# Fitting an antibody Fv to a PglD N-terminal domain-containing protein

This site on a Sphingobacteriaceae PglD N-terminal domain-containing protein posed a problem of mixed chemistry. A small aliphatic patch lay among loops rich in amides, acids and lysines, beside a polar helix. A binder had to cover the hydrophobic atoms while compensating the polar groups for any water it displaced.

Target sequence: MLYIYGATAHAKVAVETAEELKLDIAGLIDKSLLITDVFDYPVELHQEINQEEDMVFLAILDSGLRQRIVSENCFWKYCSLIHPKAHVSKRADIGKGTLILPGASIAPDVQIGNHCVIGSNAVIASNTIVEDFVTIGPNSSIGSNVLIGSGSEISANIHISAEETIEKNSYIMSVQ

Starting Fv: VH: EVKLLESGPGLVAPSESLSITCTISGFSLKKYKDSWIRQPPGKGLEWLGVIFNERIKAFNSLFKSRLSITRDNSKSQVFLEMDSLQTDDTAMYYCAKSEEGIDLAYWGQGTSVTVSS VL: EIVMTQSPKFMSTSIGDRVNITCKATQNLGDALTWYQQKPGQSPQALIFLASFRATGVPARFTGSGSGTDFTLTINNVKSEDLADYFCLQTLRHETTFGSGTKLEIK

Structure prediction before any mutation:
């Protein structure tokens, strides 16, 4: 059974992606008492996870918080949610717990780590390495042979030139 | 289970080059992020560099001009080459891989390299 | 360059003692620090990651604390098998750096 951890607006995107993948969602887990359901799925404050039978997806946009939750729950099984309308090369490698949203385009020989979020219509060009816990905002374009360090957050509509290295825990925002 | 095994020359003359091979075996591991570390006798650990793929690598800035790291994915091997060896390059040389949440989680048993005339 | 300084360099202790080993960084690491144990004749093994989380199989008597620039590895109720060298590693940057090391001897 699949449990979605977090019941915020991002959780709605995760729930819809899981439904498009025809996964059986058992419910959501949230330590807040503000929301009791998401699209008629129950939200529980406490849920015991069967480490052998259950899967978890973290619907948490904050990369640092996502990393801490994984560290606290290292024995959970995490699944990736790759939207059917994302274009992922068969030669790309995608880690566990990662969300890839509709319209994203992942080129050959890209490696995407664990617990990443790849936004709608994001483009990741060939040979790029995206380390664990990275968030790439919608409509951002990542050049070829880029290294994006773990825990980094790239805003929407950002272009990263080919051959660039983004250090761990970087926050790249658009200049408006 | 991931296993790493270093294989090197043992003894090297000063001013010559070093070549060490790390052979990696195991399941469910990503093929990127292979690292090299050394430990001079009686001293601490020195990180040398990491390879992510053919184009993407990082090196300790103190050794960068002398180091080359390459990989042969078909043989699951990573190679360290170091030029212009001196006696203070005598050390145990290790390869290592990172795993989710733990940098340098898996280490080989190391290979000893002695630089002497 | 992030320099990692450990203290003490050497420590001699008795079985049952409590030991503190410190690691100081020249830059704010947040919690991006890993502790390693290296027993005589062996390769290093991870003890603590993200400053405070024990790696799989590590006894509860090992604890990590601190954040930012000052970090501590604590060994409670020292046992004979804890004879080892201990190293910290900053994991904030891709060019990563080990601490200077601490040798723990058992009386």
């Amino acid at each position: 059974m699949l449990y979605i951890y977090g019941a915020t607006a991002h959780a709605k995107v995760a729930v819809e992606t899981a439904e498009e993948l025809k996964l059986d969602i058992a419910g959501l887990i949230d330590k807040s008492l503000l929301i009791t359901d998401v699209f008629d799925y129950p939200v529980e404050l406490h849920q015991e996870i069967n480490q052998e039978e259950d899967m978890v997806f973290l619907a948490i946009l904050d990369s640092g918080l996502r990393q801490r939750i994984v560290s606290e729950n290292c024995f959970w099984k995490y699944c990736s949610l790759i939207h059917p309308k994302a274009h992922v090369s068969k030669r790309a490698d995608i880690g566990k717990g990662t969300l890839i949203l509709p319209g994203a385009s992942i080129a050959p020989d890209v490696q995407i780590g664990n617990h990443c979020v790849i936004g709608s219509n994001a483009v990741i060009a060939s040979n790029t390495i995206v380390e664990d816990f990275v968030t790439i905002g919608p409509n951002s374009s990542i050049g070829s042979n880029v290294l994006i360090g773990s825990g980094s957050e790239i805003s929407a509509n950002i272009h990263i030139s080919a051959e660039e290295t983004i250090e761990k825990n970087s926050y790249i925002m658009s200049v408006q | 289970e991931v296993k790493l095994l270093e294989s090197g020359p043992g003894l090297v003359a000063p001013s010559e080059s070093l070549s060490i091979t790390c052979t990696i075996s195991g399941f469910s591991l990503k093929k990127y992020k292979d690292s090299w570390i050394r430990q001079p006798p009686g001293k601490g650990l020195e990180w040398l560099g990491v390879i992510f793929n053919e184009r993407i690598k990082a090196f300790n800035s103190l050794f960068k001009s002398r180091l080359s790291i390459t990989r042969d994915n078909s043989k699951s091997q990573v190679f360290l080459e170091m030029d212009s060896l001196q006696t203070d390059d005598t050390a145990m040389y290790y390869c290592a891989k990172s795993e989710e949440g733990i940098d340098l989680a898996y280490w080989g048993q190391g290979t000893s390299v002695t630089v002497s005339s | 360059e992030i320099v990692m300084t450990q203290s003490p360099k050497f420590m001699s202790t008795s079985i049952g003692d409590r030991v503190n080993i410190t690691c100081k960084a020249t830059q704010n690491l947040g919690d991006a620090l890993t502790w390693y144990q290296q027993k005589p004749g062996q390769s290093p093994q991870a003890l603590i990651f993200l400053a405070s989380f024990r790696a799989t199989g590590v006894p509860a008597r090992f604890t990590g604390s601190g954040s930012g620039t000052d970090f501590t590895l604590t060994i409670n109720n020292v046992k004979s098998e804890d004879l080892a060298d201990y190293f910290c590693l900053q994991t904030l940057r891709h060019e990563t750096t080990f601490g200077s090391g601490t040798k723990l001897e058992i009386k």

Every structure here was computed, and every judgment about binding was drawn from those models without any measurement. Numbering is sequential along each chain, with no antibody scheme applied. Binder residues are marked VH or VL, and all others belong to the target.

Initially, CDR-H2 covered the aliphatic pair Ile129 and Leu147, CDR-H3 paired with Lys96 and Lys168, and VL spanned the helix and the loop around Glu167.

## Trial 1: VH Ile56→Leu

VH Ile56, in CDR-H2, lay against Asn145 and Leu147. Exchanging it for leucine was predicted to be strongly deleterious. Leucine kept both neighbours and VH Asn53 gained contact with Ile129, while VL His94 lost side-chain hydrogen bonds to Glu131 and Glu167. Isoleucine's β-branched shape may have fitted better, but the contacts did not clearly explain so large a penalty.

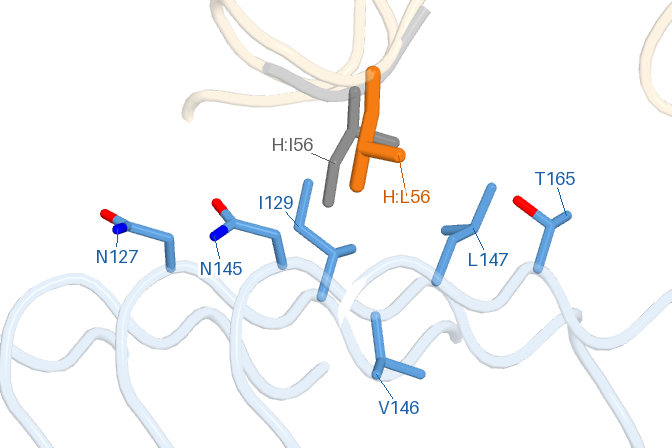
VH Ile56→Leu near Asn145 and Leu147, with the old side chain gray, the new one orange and target residues blue. Here and below, any dashes link polar atoms that lie close in one sampled model; only those that persist from model to model count as bonds in the text.

## Trial 2: VL Thr91→Tyr

In CDR-L3, VL Thr91 hydrogen-bonded through its backbone to Lys168. Tyrosine was predicted to be neutral, so the starting design remained the running best. The bond survived, plausibly because it required no particular side chain. VH Glu100 gained a hydrogen bond to Asn114, and VL His94 traded its side-chain bonds with Glu131 and Glu167 for one to the Ile166 backbone.

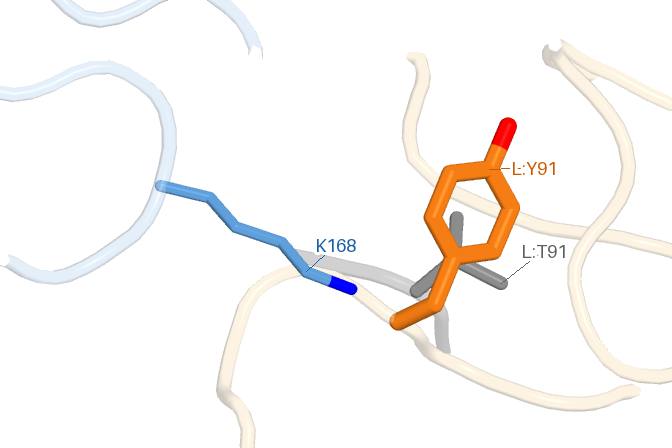
VL Thr91→Tyr beside Lys168.

## Trial 3: VH Phe52→Tyr

This mutation added a hydroxyl to the CDR-H2 ring covering Ile129 and Leu147. It was predicted to be beneficial and gave a new running best. Tyrosine preserved the packing, and its polar tip may have suited the patch's charged surroundings, though it showed no new bond. VL His94 switched partners just as in the neutral trial 2, making that shift an unlikely explanation.

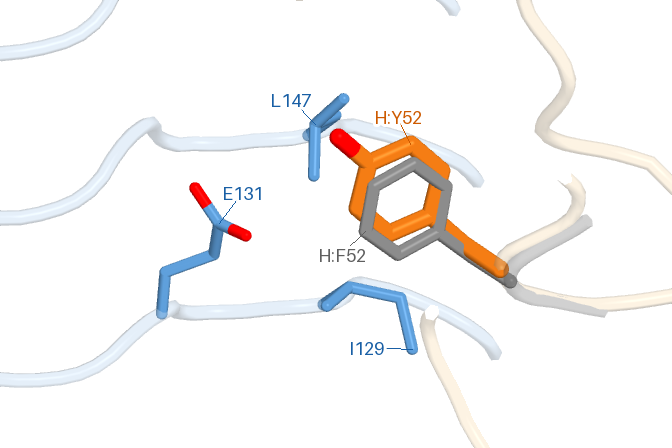
VH Phe52→Tyr with Ile129, Glu131 and Leu147.

## Trial 4: VH Arg55→Gly

VH Arg55, also in CDR-H2, rested on Asn145 and formed a salt bridge with Glu163. Cutting it back to glycine was deleterious in the prediction. Both interactions disappeared, suggesting a cost from lost side-chain contact, a more flexible loop, or both.

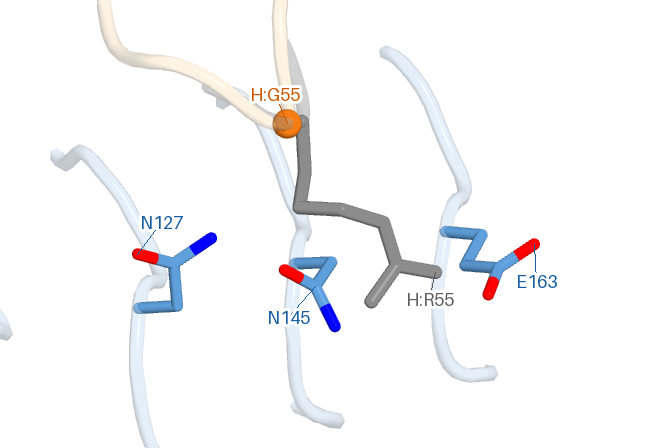
VH Arg55→Gly near Asn127, Asn145 and Glu163.

## Trial 5: VL Leu50→Phe

From CDR-L2, VL Leu50 touched Gln67 on the helix. Phenylalanine was predicted to be deleterious and was discarded. The ring still met Gln67, and the backbones of VH Glu100 and VH Gly101 gained hydrogen bonds to Asp132, but VH Arg55 no longer leaned on Asn145. The added bulk may have shifted how the Fv sat.

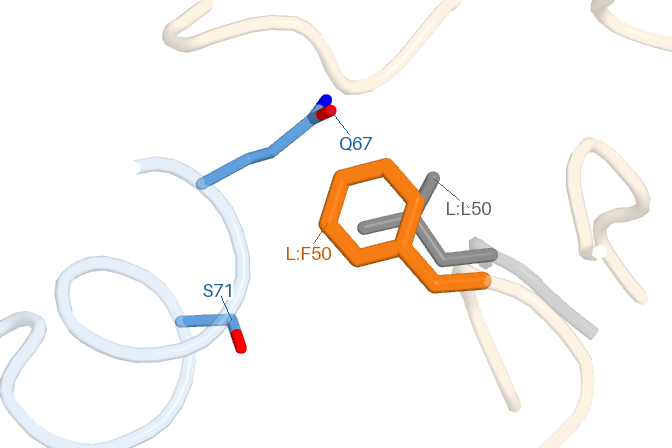
VL Leu50→Phe beside Gln67 and Ser71.

## Trial 6: VH Lys30→Asn and Tyr52→Leu; VL Arg93→Lys and His94→Asp

VH Lys30 in CDR-H1 had no persistent partner, while VH Tyr52 covered the aliphatic pair. In CDR-L3, VL Arg93 touched Glu167, and VL His94 nestled against Leu147, Glu167 and Lys168, hydrogen-bonding to Ile166 and Glu167.

Together the mutations were predicted to be strongly deleterious. The Fv could not be placed reliably, so no new contacts could be read. Removing two rings around Leu147 and putting an acid near Glu167 were plausible causes, but neither was isolated.

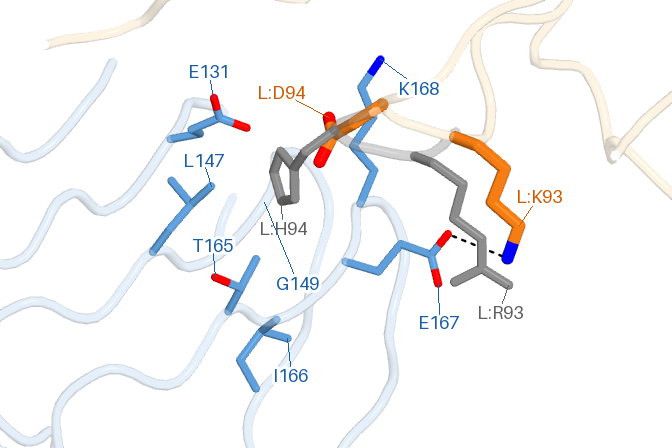
VL His94→Asp and VL Arg93→Lys with Leu147, Ile166, Glu167 and Lys168.

## Trial 7: VH Arg55→Gln

The arginine spanning Asn145 and Glu163 now became glutamine. The predicted effect was neutral, and arginine stayed. Glutamine gave up the salt bridge but still lay against Asn145. Set beside the glycine result, this suggested that having a side chain there mattered more than its charge.

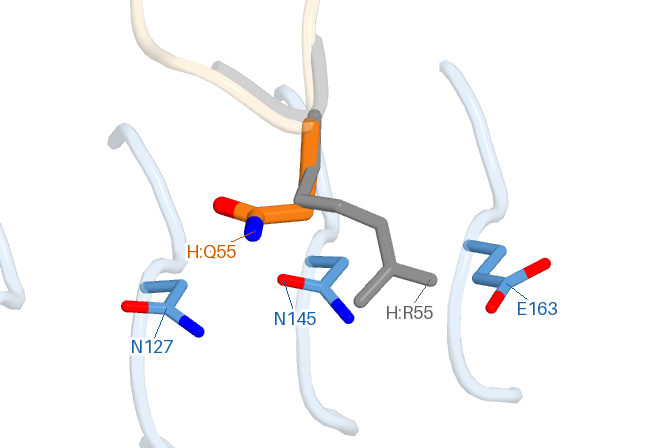
VH Arg55→Gln near Asn127, Asn145 and Glu163.

## Trial 8: VH Asp103→Gly

VH Asp103 in CDR-H3 formed a salt bridge with Lys168. Its replacement by glycine was predicted to be severely deleterious. Beyond losing that bridge, the model showed VH Glu100 releasing Lys96 and His115, and VH Tyr32 leaving Ile129. The aspartate probably both matched the lysine's charge and helped hold the loop in position.

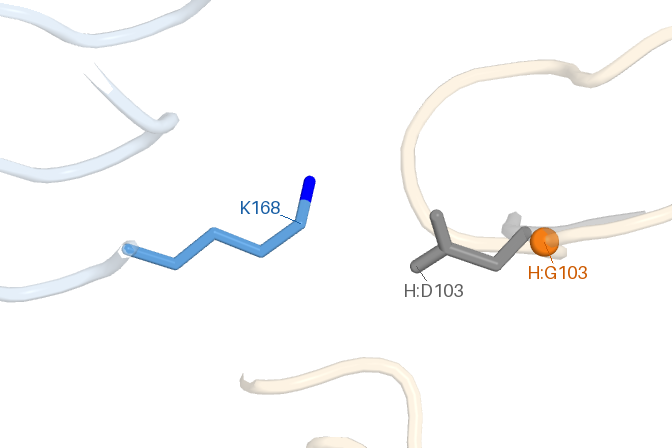
VH Asp103→Gly beside Lys168.

## Trial 9: VH Ala58→Leu

VH Ala58 in CDR-H2 made no lasting contact with the target. Leucine was predicted to be beneficial and joined VH Tyr52 in the running best. It only grazed Leu147, but VH Tyr52 now lay against Glu131 and hydrogen-bonded to it, while VH Tyr32 lost contact with Ile129. The gain may have come from fuller coverage of the patch and a better-seated tyrosine.

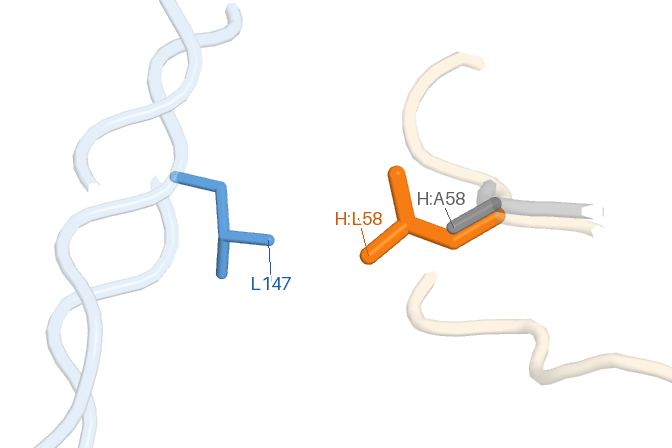
VH Ala58→Leu beside Leu147.

## Trial 10: VH Gly101→Asn; VL Gly30→Arg, Asp31→Glu and Leu92→Phe

VH Gly101 in CDR-H3 brushed Asp132. In CDR-L1, VL Gly30 had no stable partner and VL Asp31 formed a salt bridge with Arg68. VL Leu92 in CDR-L3 skimmed Glu167, Lys168 and Asn169.

The combination was predicted to be beneficial, and all four mutations were carried forward. VL Phe92 settled against Asn169 and bonded to it through its own backbone, while VH Leu58 closed onto Leu147. The other contacts were faint: VH Asn101 with Val70, Ser71 and Phe133, VL Arg30 with Asn169 and Tyr171, and VL Glu31 with Arg68. A flat ring against an amide offered a plausible gain, but no single mutation could be credited.

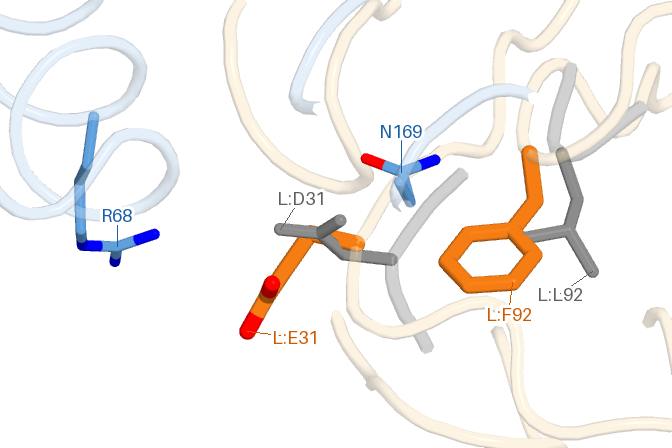
VL Leu92→Phe and VL Asp31→Glu with Arg68 and Asn169.

## Trial 11: VH Asn53→Phe and Glu100→Tyr; VL Phe49→Leu and Thr91→Trp

VH Asn53 in CDR-H2 bonded to the Asn127 backbone, and VH Glu100 engaged Lys96 and Asn114. The framework residue VL Phe49 rested on Ser71, while VL Thr91 now only grazed Lys168.

The models predicted a strongly deleterious result. VH Phe53 scarcely reached Gln111, VL Leu49 lost the helix, and VL Trp91 met Gln67. VH Tyr100 touched Lys96 and Asn114 and bonded to His115, but could not form the salt bridge. VH Arg55 also left Asn145 and Glu163 for Asn127. Trading polar partnerships for bulk probably hurt, although the individual effects were inseparable.

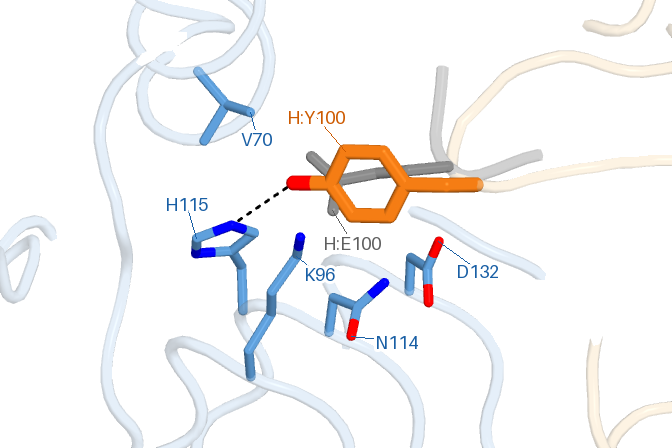
VH Glu100→Tyr among Lys96, Asn114 and His115.

## Trial 12: VL Ser52→Asp

VL Ser52 in CDR-L2 had no regular target contact. Aspartate was predicted to be neutral and was not kept. It did form a salt bridge with Arg68, but the attraction may only have repaid the cost of desolvating the charges.

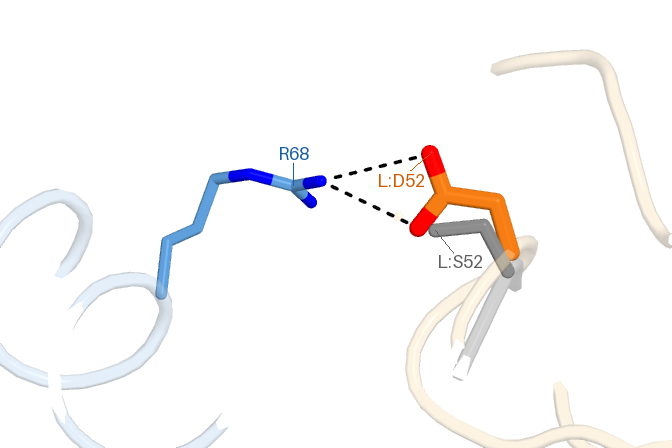
VL Ser52→Asp beside Arg68.

## Trial 13: VL Thr91→Asp

An acid replaced the threonine that lightly touched Lys168. With a neutral prediction, the running best stood. VL Asp91 bonded to Lys168 through its backbone, and VH Tyr32 lost contact with Gln111. No salt bridge appeared, so the side chain seemed to add little, much like tyrosine earlier.

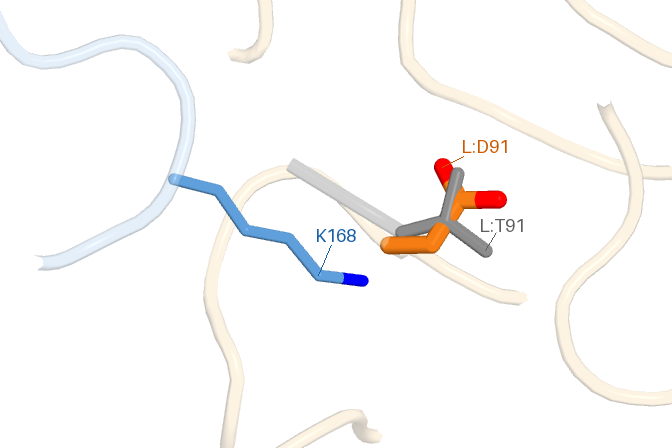
VL Thr91→Asp beside Lys168.

## Trial 14: VH Asn53→Tyr, Arg55→Ser and Asp103→Asn; VL Leu50→Val

Beforehand, VH Asn53 bonded to Asn127, VH Arg55 engaged Asn145 and Glu163, VH Asp103 paired with Lys168, and VL Leu50 touched Gln67. This set was predicted to be deleterious. VH Tyr53 found Gln111, but VH Ser55 and VH Asn103 held no consistent contact, and VL Val50 merely brushed Ser71. The losses at VH positions 55 and 103 echoed the glycine trials, without establishing which was responsible.

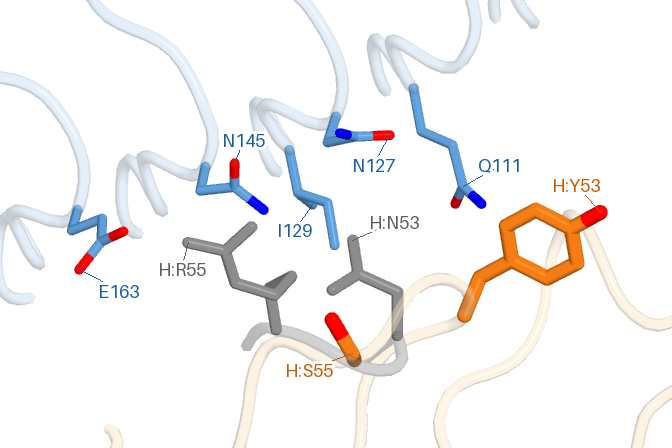
VH Asn53→Tyr and VH Arg55→Ser with Gln111, Asn127, Asn145 and Glu163.

## Trial 15: VH Ser28→Pro

VH Ser28 in CDR-H1 did not engage the target. Proline came out neutral in the prediction and was left behind. It made no contact either, and the loop apparently tolerated its restricted backbone.

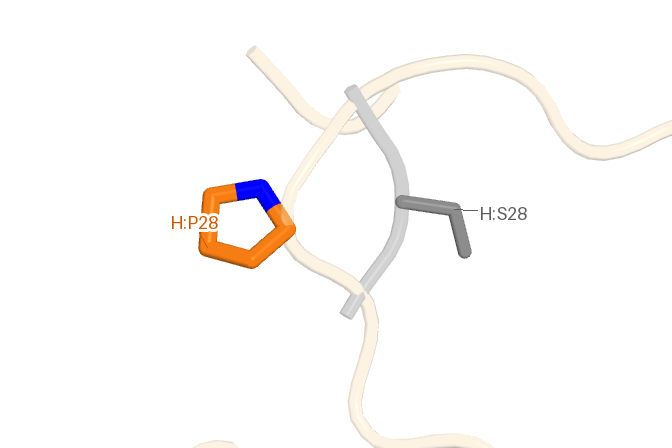
VH Ser28→Pro, with the old binder overlaid on the new pose and no target residue near enough to draw.

## Trial 16: VH Asn53→Thr

Threonine replaced the asparagine bonded to the Asn127 backbone. The mutation was predicted to be neutral, leaving the running best unchanged. VH Thr53 lost that bond but leaned on Ile129, so a small nonpolar contact may have compensated for a polar one.

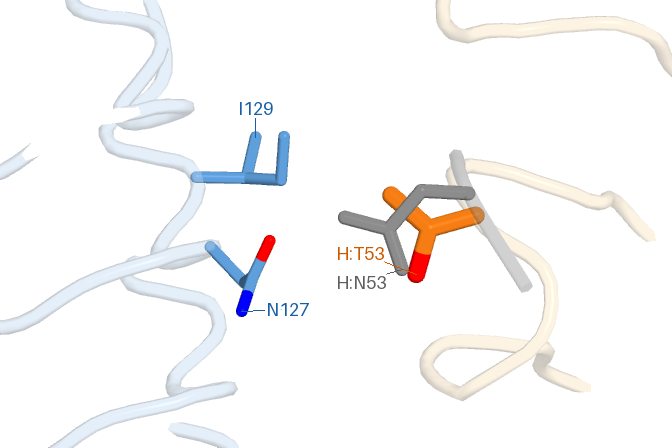
VH Asn53→Thr with Asn127 and Ile129.

## Trial 17: VH Lys31→Arg

VH Lys31 in CDR-H1 lacked a settled partner. Arginine was predicted to be neutral and was not adopted. It lay against Asp93, formed a salt bridge with it and bonded to the Ile112 backbone, while VH Tyr32 left Gln111. That loss, or the cost of ordering a long side chain, may have cancelled the gains.

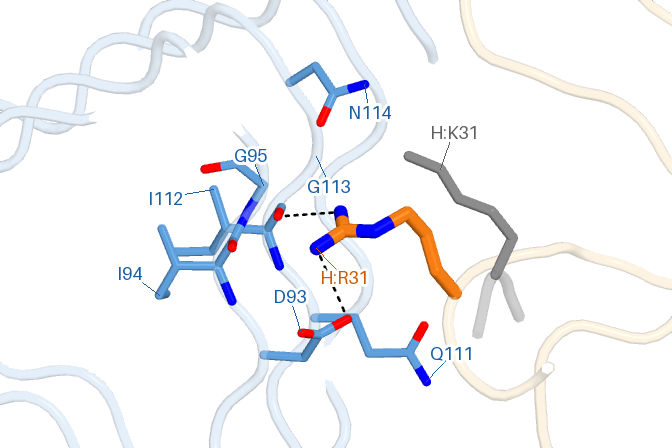
VH Lys31→Arg near Asp93, Gln111 and Ile112.

## The final design and what the target favored

The best design came from trial 10 and was predicted to bind far better than the start. It carried VH Phe52→Tyr, Ala58→Leu and Gly101→Asn, with VL Gly30→Arg, Asp31→Glu and Leu92→Phe, and its interface was modelled with confidence.

Final Fv: VH: EVKLLESGPGLVAPSESLSITCTISGFSLKKYKDSWIRQPPGKGLEWLGVIYNERIKLFNSLFKSRLSITRDNSKSQVFLEMDSLQTDDTAMYYCAKSEENIDLAYWGQGTSVTVSS VL: EIVMTQSPKFMSTSIGDRVNITCKATQNLREALTWYQQKPGQSPQALIFLASFRATGVPARFTGSGSGTDFTLTINNVKSEDLADYFCLQTFRHETTFGSGTKLEIK

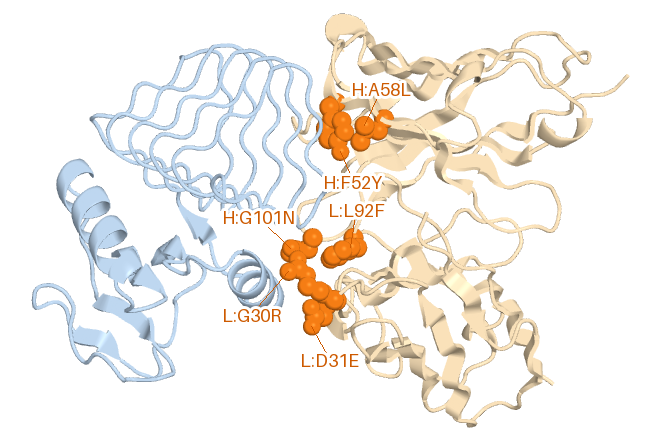
The final complex, with the target pale blue, the binder pale orange and side chains differing from the start as orange spheres.

The predictions favored close coverage of Ile129 and Leu147 by CDR-H2: a tyrosine at VH 52 that could also reach Glu131, isoleucine at VH 56 and leucine at VH 58. VH 55 appeared to need enough length to meet Asn145, with arginine or glutamine serving, and VH 53 accepted either asparagine or threonine.

Around that core, the best model matched charges, pairing VH Asp103 with Lys168, VH Glu100 with Lys96 and VH Lys33 with Glu131, though only the first was tested alone. VL His94 and VL Phe92 laid rings along the loop from Glu167 to Asn169, while VL Phe49, VL Leu50 and VL Phe53 covered the helix.

The predictions disfavored glycine at VH 55 or VH 103, leucine at VH 56, phenylalanine at VL 50, and replacing several established contacts at once. Extra salt bridges at the rim brought no predicted gain, so the favored approach was to preserve the CDR-H3 acids and refine the packing on and around the aliphatic patch.